Researcher: The target is GrpE from Micrococcales: MTEELDAAKAEAAEHKDALARLQAEYVNYRNRITRDRAGDRDATVASVIERLLPVLDDLDLARKHGDLEDGPLALIAQKLEGAFGDLDVERVGEVGEVFDIAKHEAIAQLPNPEATEETVADVVQIGYRIGERLLRAAKVAVQVPSA

The starting binder is: DFEDFYKQFEKIVEVHKNSDEFMESFLEFLLKLIKYMPKKLKDMNSEELKEFAKEAIELVDYVEEKLEEFKNQ

Predicted structure:
Amino acid sequence: MTEELDAAKAEAAEHKDALARLQAEYVNYRNRITRDRAGDRDATVASVIERLLPVLDDLDLARKHGDLEDGPLALIAQKLEGAFGDLDVERVGEVGEVFDIAKHEAIAQLPNPEATEETVADVVQIGYRIGERLLRAAKVAVQVPSA
Amino acid sequence: DFEDFYKQFEKIVEVHKNSDEFMESFLEFLLKLIKYMPKKLKDMNSEELKEFAKEAIELVDYVEEKLEEFKNQ
Repeated sequence: MTEELDAAKAEAAEHKDALARLQAEYVNYRNRITRDRAGDRDATVASVIERLLPVLDDLDLARKHGDLEDGPLALIAQKLEGAFGDLDVERVGEVGEVFDIAKHEAIAQLPNPEATEETVADVVQIGYRIGERLLRAAKVAVQVPSA
Repeated sequence: DFEDFYKQFEKIVEVHKNSDEFMESFLEFLLKLIKYMPKKLKDMNSEELKEFAKEAIELVDYVEEKLEEFKNQ
């Protein structure tokens, strides 16, 4: 029967279209889950690393005082800092940078008549970021234009 | 497994709390912990990640407390 065949073909076409839409929805859903999981993993790592920044501060202080020049402690500290680097943990704050409120916290202002913009004069406490996520702003003294 | 990390750290404190080797053992412990986290997190869902973060932060807070006790001796 020709009419029965045409009806079956139309129904099959409707099912193909519905399947195509469902497949697209599944792909979109799966992509969102993948992005959400990556963000959750990044946040988890960031939370733990943020709690360990005082250890990095202690190592920096020990290095400034010459207490980490040779020996097993210096080697292990170097390996630990390397492991942080492997997680994309990077220092934030450098003398001479333009002050940026997204990266720096100004704790002192130093008027400078020759300054044309706000720049970092001294880094009082190193900041850190992991990837693009700021873990801690650098605490800095800022040169500011005067007059 | 954070329970294994707790046991390892408590042994470090018990054995080395008054010795020159405490800091070496302490930093070696942290190195193990930092390398452990990415491997463990790979296949976790959001609920597992939240629980992992809570447990990891509790361990790190405990570890920092013991470091401060050592430094103040």

Modeller: Every structure and effect on binding discussed here is a computed prediction, not a measurement.

Researcher: Would ordering L31I give me a better binder than I have now?

Modeller: Yes, a far better one, by prediction. In the binder's second helix, isoleucine rests against target K79 and L80, as leucine did. Binder I34 gains target L87, while binder L27 and L30 lose target L73 and L80, respectively. The branch nearer the backbone may seat the helix differently. This mutant becomes the parent sequence.

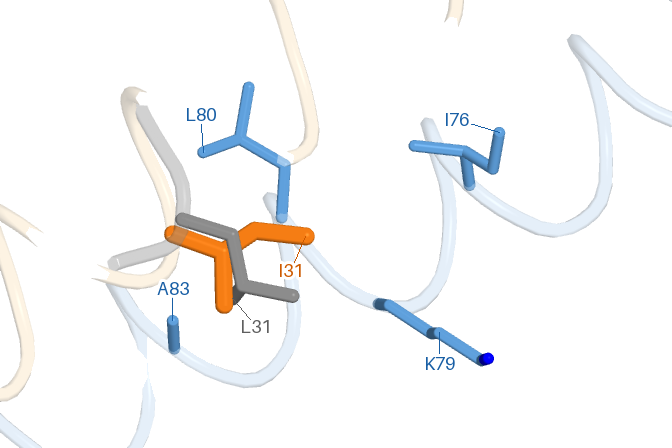
L31I beside target I76, K79, L80 and A83, with the old side chain gray, the new one orange and target residues blue. Each close-up shows one of several predicted models, with close polar atoms joined by dashes; the text goes by what most predictions agree on, which may be fewer bonds.

Researcher: How would you describe the impact of I57L with E64K?

Modeller: Negative, most likely. In the third helix, L57 packs against target S47, V48 and R51, where isoleucine only grazed S47 and R51. K64 loses a slight touch on target P54 and brings positive charge near R51, and binder S46 loses its hydrogen bond to target D40. Repulsion may contribute, but neither substitution is isolated.

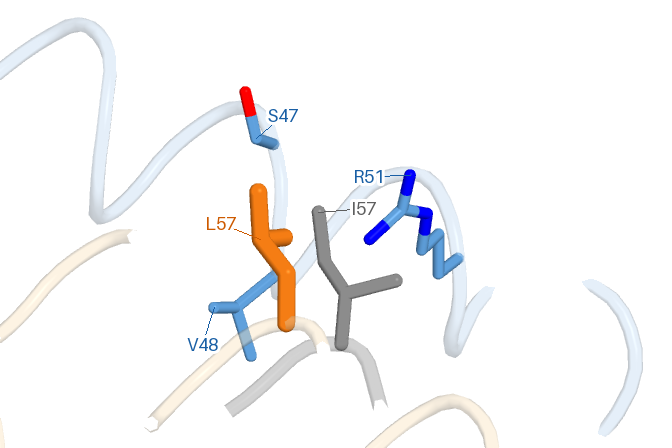
I57L with target S47, V48 and R51.

Researcher: Is binding preserved in the I34L mutant?

Modeller: No, it is predicted to fall. Leucine at this second-helix position keeps target A83, F84 and L87 but loses L52. It may fit this hydrophobic patch less comfortably.

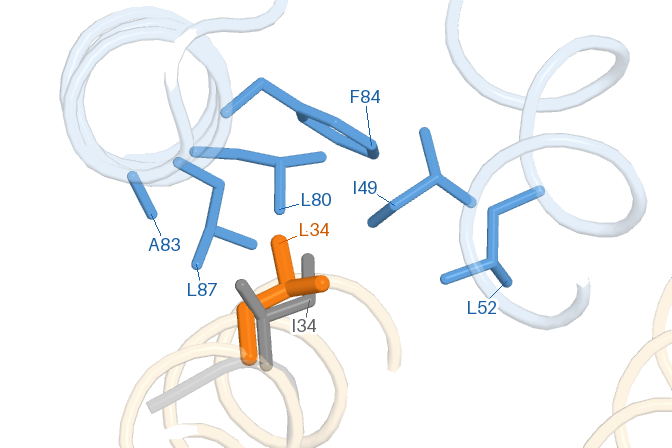
I34L among target I49, L52, L80, A83, F84 and L87.

Researcher: If N45D were made, would you call the result stronger or weaker?

Modeller: Weaker, as modelled. Both side chains only brush target R37 from the loop before the binder's third helix. The added negative charge forms no salt bridge, and the contacts don't explain the drop.

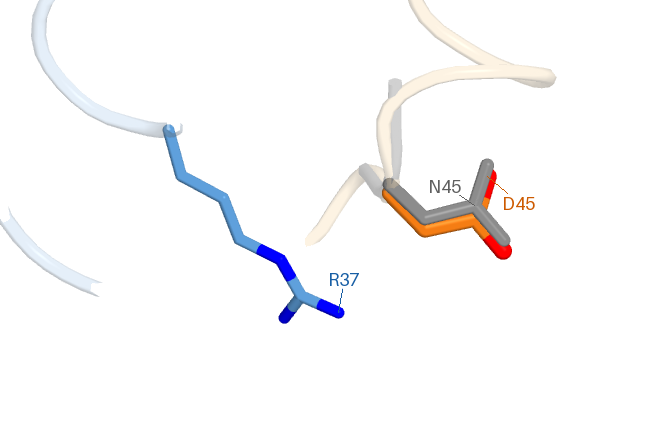
N45D near target R37.

Researcher: Does E24K improve recognition of the target?

Modeller: No, predicted recognition worsens sharply. The glutamate, in the second helix, lies against target L73 and I76. With the charge reversed, no reliable binding arrangement emerges, so there are no new contacts to interpret.

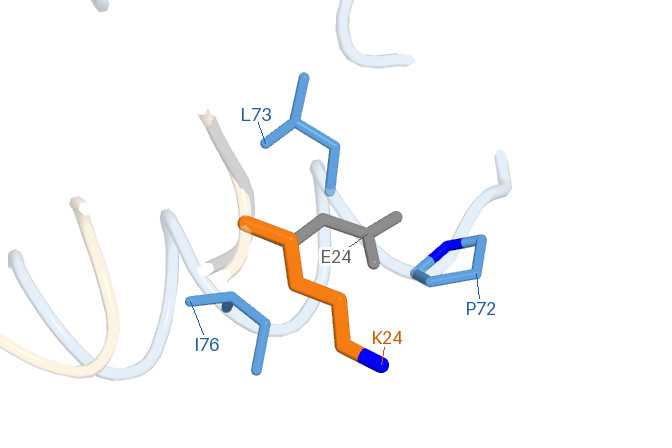
E24K with target P72, L73 and I76.

Researcher: Can you tell me whether E24A improves or worsens binding?

Modeller: It worsens predicted binding greatly. Alanine hardly reaches target L73 and I76. Since long, positive lysine also does badly, glutamate's reach and charge may both matter.

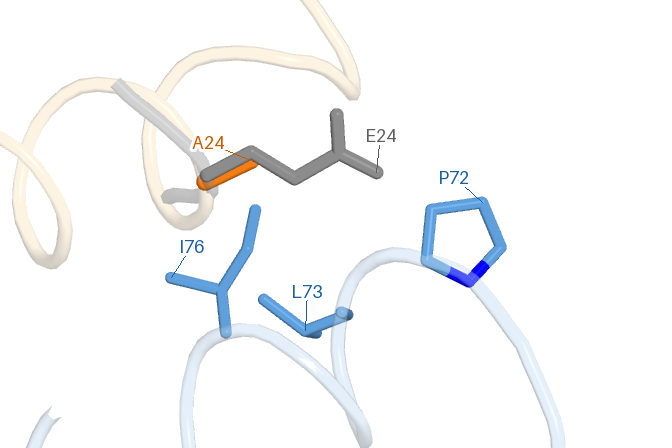
E24A with target P72, L73 and I76.

Researcher: Would L41Q with E64F give me a better binder?

Modeller: No, a far worse one is expected. At the second helix's end, polar Q41 keeps target T44 but gives up leucine's packing on target R41. F64 settles on target L52 and V55, while binder F26 loses V55 and binder K71 loses its salt bridge to target D58. Other contacts appear, but the ring may displace useful ones. Either substitution could be responsible.

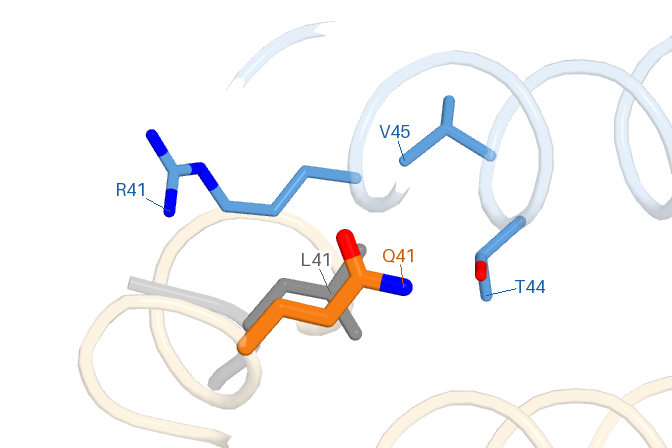
L41Q with target R41, T44 and V45.

Researcher: What is the impact of L49R with A53V?

Modeller: Strongly negative, most likely, with no dependable complex predicted. In the parent sequence's third helix, L49 lies against target D40 and R41, and A53 skims target T44. Arginine could repel R41, or valine could fit poorly, but their effects can't be separated.

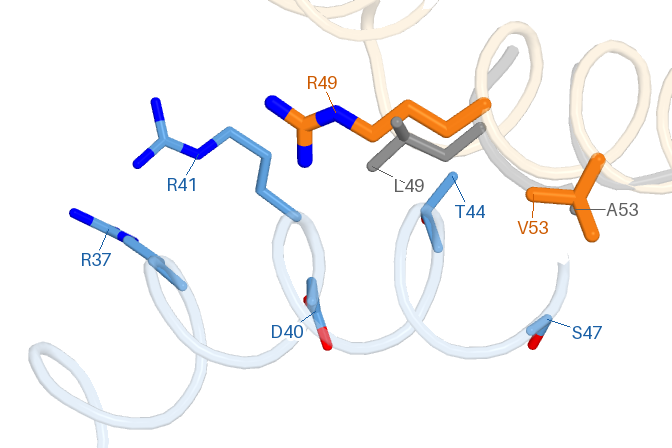
L49R and A53V with target R37, D40, R41, T44 and S47.

Researcher: Is binding preserved with L30A?

Modeller: No, it is greatly reduced in the prediction, and the binder's placement becomes uncertain. This second-helix leucine covers target V55, and alanine probably leaves a hydrophobic gap.

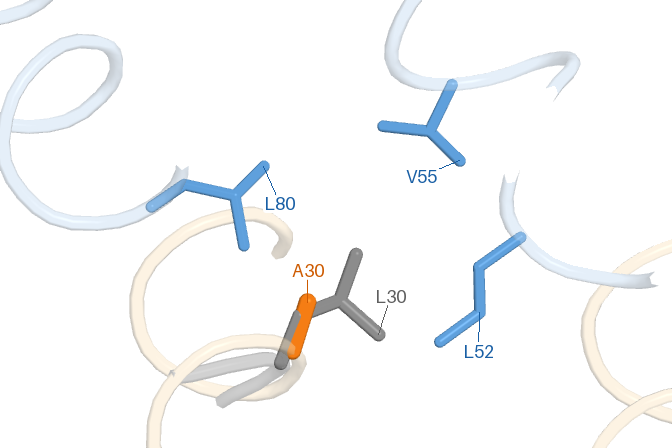
L30A with target L52, V55 and L80.

Researcher: Would you call N45S with S46N stronger or weaker?

Modeller: Much weaker, by prediction. S45 loses the loop's faint contact with target R37. N46, starting the third helix, only grazes target R37 and D40, whereas serine hydrogen-bonded to D40. Binder L41 also leaves target T44. The lost bond is a plausible cause, though the substitutions come together.

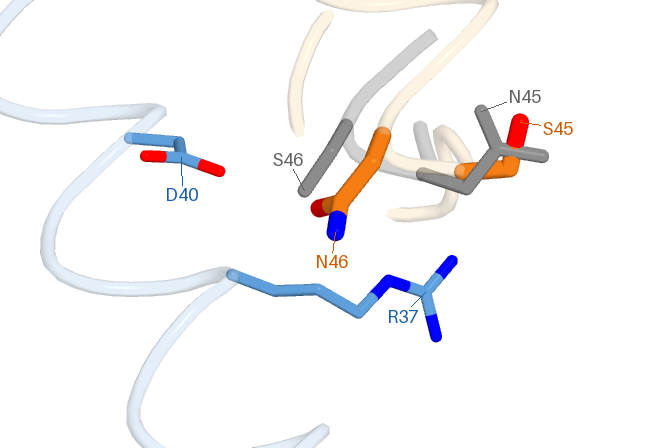
S46N and N45S with target R37 and D40.

Researcher: Does E28D improve recognition?

Modeller: No, modelled recognition is far worse. This second-helix glutamate packs against target I76, and aspartate yields no trustworthy complex. The charge is the same, which suggests that the missing carbon matters.

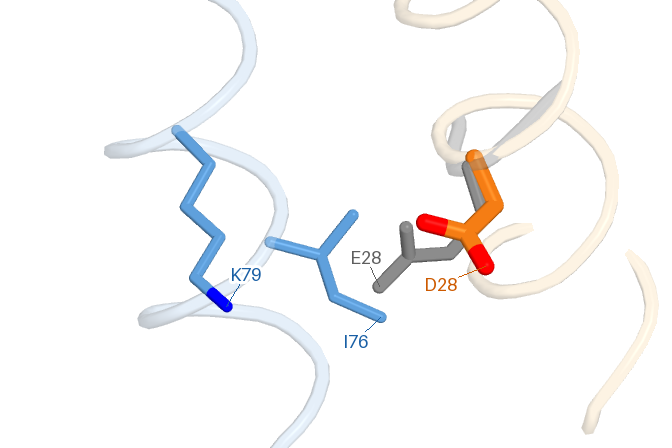
E28D with target I76 and K79.

Researcher: Does I57M improve or worsen binding?

Modeller: Neither; the prediction looks neutral. Methionine packs against target V48 and R51, more fully than isoleucine's light touch on S47 and R51. Binder E64 gains a salt bridge to R51, but binder V60 loses target L52. These may cancel, and the parent sequence stays.

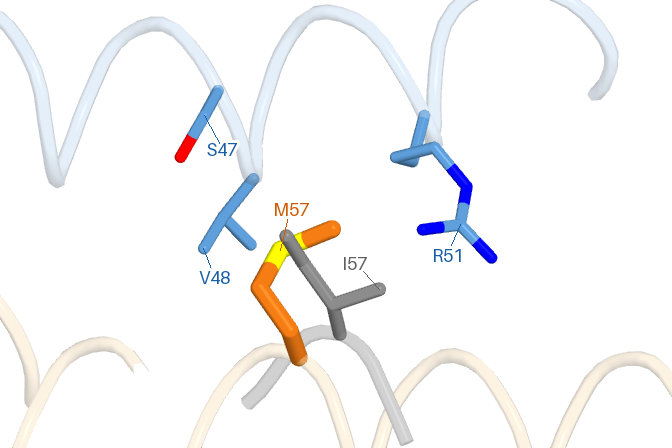
I57M with target S47, V48 and R51.

Researcher: Would ordering E28S give me a better binder?

Modeller: No, a worse one is predicted. Serine scarcely reaches target I76, although binder E24 picks up target P72. As with aspartate, the side chain seems too short to replace glutamate's packing.

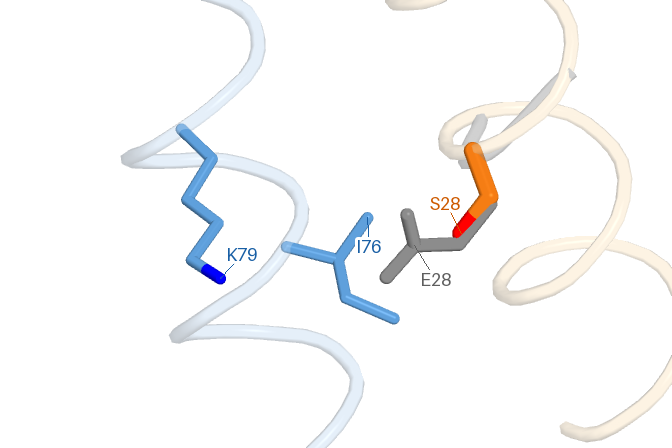
E28S with target I76 and K79.

Researcher: How would you describe the impact of K71R?

Modeller: Negative, most likely. Near the third helix's end, arginine forms a salt bridge to target D58 just as lysine does, so the contacts leave the predicted decline unexplained.

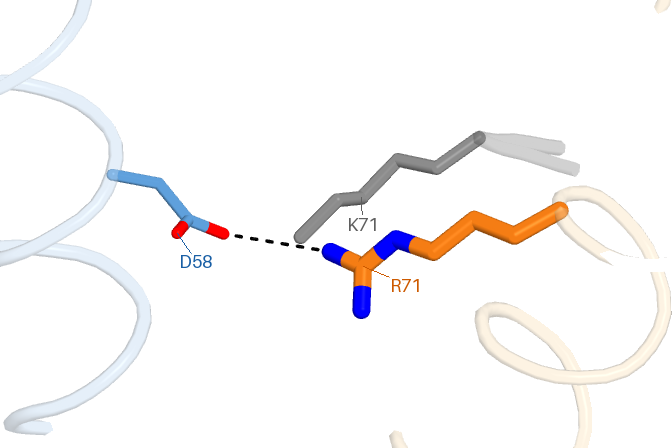
K71R with target D58.

Researcher: Is binding preserved with I34A and A53E together?

Modeller: Preserved and improved, as modelled. A34 keeps only target F84 of isoleucine's four partners. E53 packs against target S47 and hydrogen-bonds to it, where alanine just skimmed T44. Binder L27 gains target L59, binder L30 regains target L80, and binder K42 makes a backbone hydrogen bond with target R41. Binder E24 and F52 lose target L73 and T44, respectively. The helices may settle more favorably, but neither substitution can take the credit alone. Both join the parent sequence.

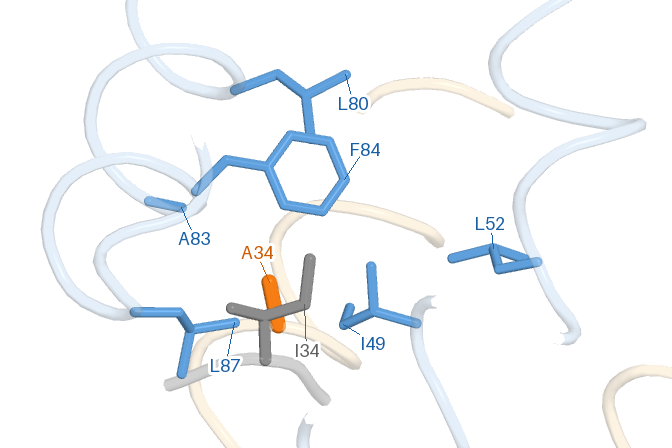
I34A among target I49, L52, L80, A83, F84 and L87.

Researcher: Would E53F be stronger or weaker?

Modeller: Far weaker, by prediction, with no convincing placement on the target. Phenylalanine cannot make glutamate's hydrogen bond to target S47, and its ring may be too bulky for this polar spot.

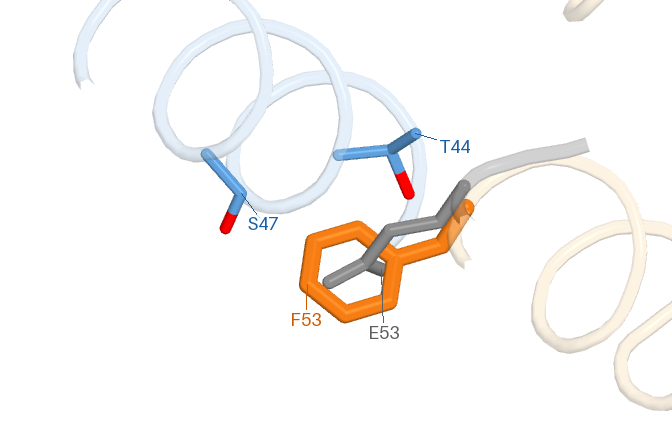
E53F with target T44 and S47.

Researcher: Does V63I improve recognition?

Modeller: No, computed recognition worsens greatly. Neither side chain at this third-helix position holds a steady target contact, and binder F52 even regains target T44. The contacts offer no explanation, though the extra carbon might disturb the binder's own packing.

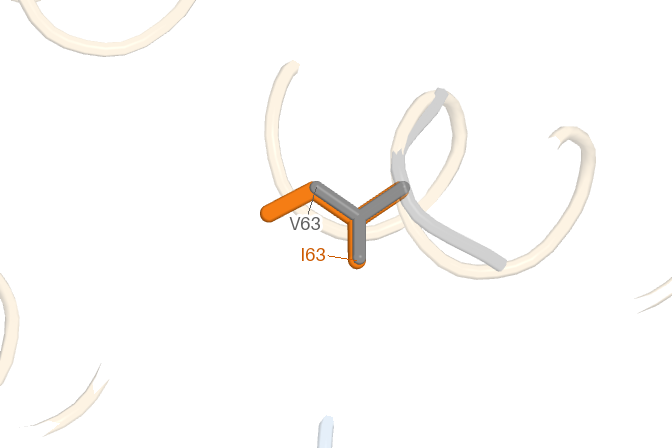
V63I, with no target residue close enough to draw.

Researcher: Can you tell me whether E48D improves or worsens binding?

Modeller: Neither; it is predicted to be neutral. Neither acid makes lasting contact with the target from this third-helix position, so shortening it seems to matter little. The parent sequence stays.

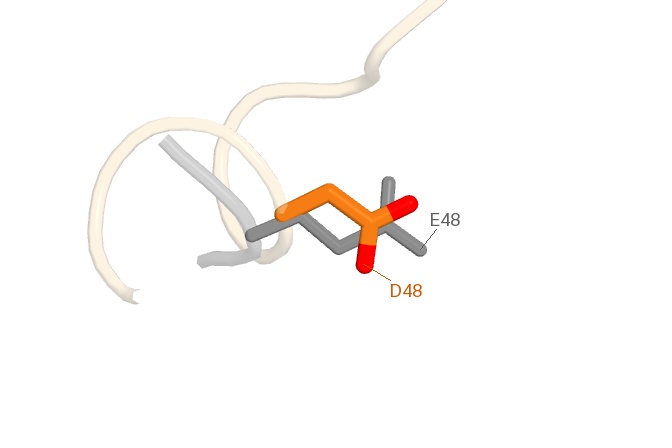
E48D, with no target residue near enough to show.

Researcher: Which design is best overall?

Modeller: The one carrying L31I, I34A and A53E, which is predicted to bind far better than the start, with a confidently modelled interface: DFEDFYKQFEKIVEVHKNSDEFMESFLEFLIKLAKYMPKKLKDMNSEELKEFEKEAIELVDYVEEKLEEFKNQ

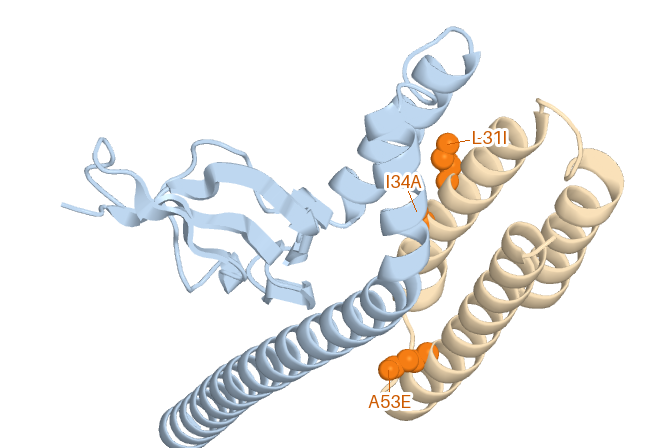
The final complex, with the target pale blue, the binder pale orange and side chains that differ from the start as orange spheres.

Researcher: What does this target want from a binder?

Modeller: The predictions favor two helices laid along its hydrophobic helical surface. On the binder's second helix, L27, L30 and I31 cover target L59, I76, A77, K79 and L80, with isoleucine preferred to leucine at 31. Glutamates at 24 and 28 reach target I76. Alanine at 34, against target F84, is favored together with glutamate at 53, which hydrogen-bonds to target S47.

On the third helix, the favored design uses hydrophobic L49 against target D40 and R41, and V60 against target R51 and L52. Its polar links are S46 to target D40, D61 and E64 to target R51, and K71 to target D58. Binder position 57 tolerates methionine, and 48 tolerates aspartate.

In the binder, the predictions argue against shortening 24, 28 or 30, and against lysine at 24, leucine at 34, aspartate at 45, phenylalanine at 53, isoleucine at 63 and arginine at 71. Even conservative substitutions that keep a salt bridge, or lie away from the target, can lower predicted binding.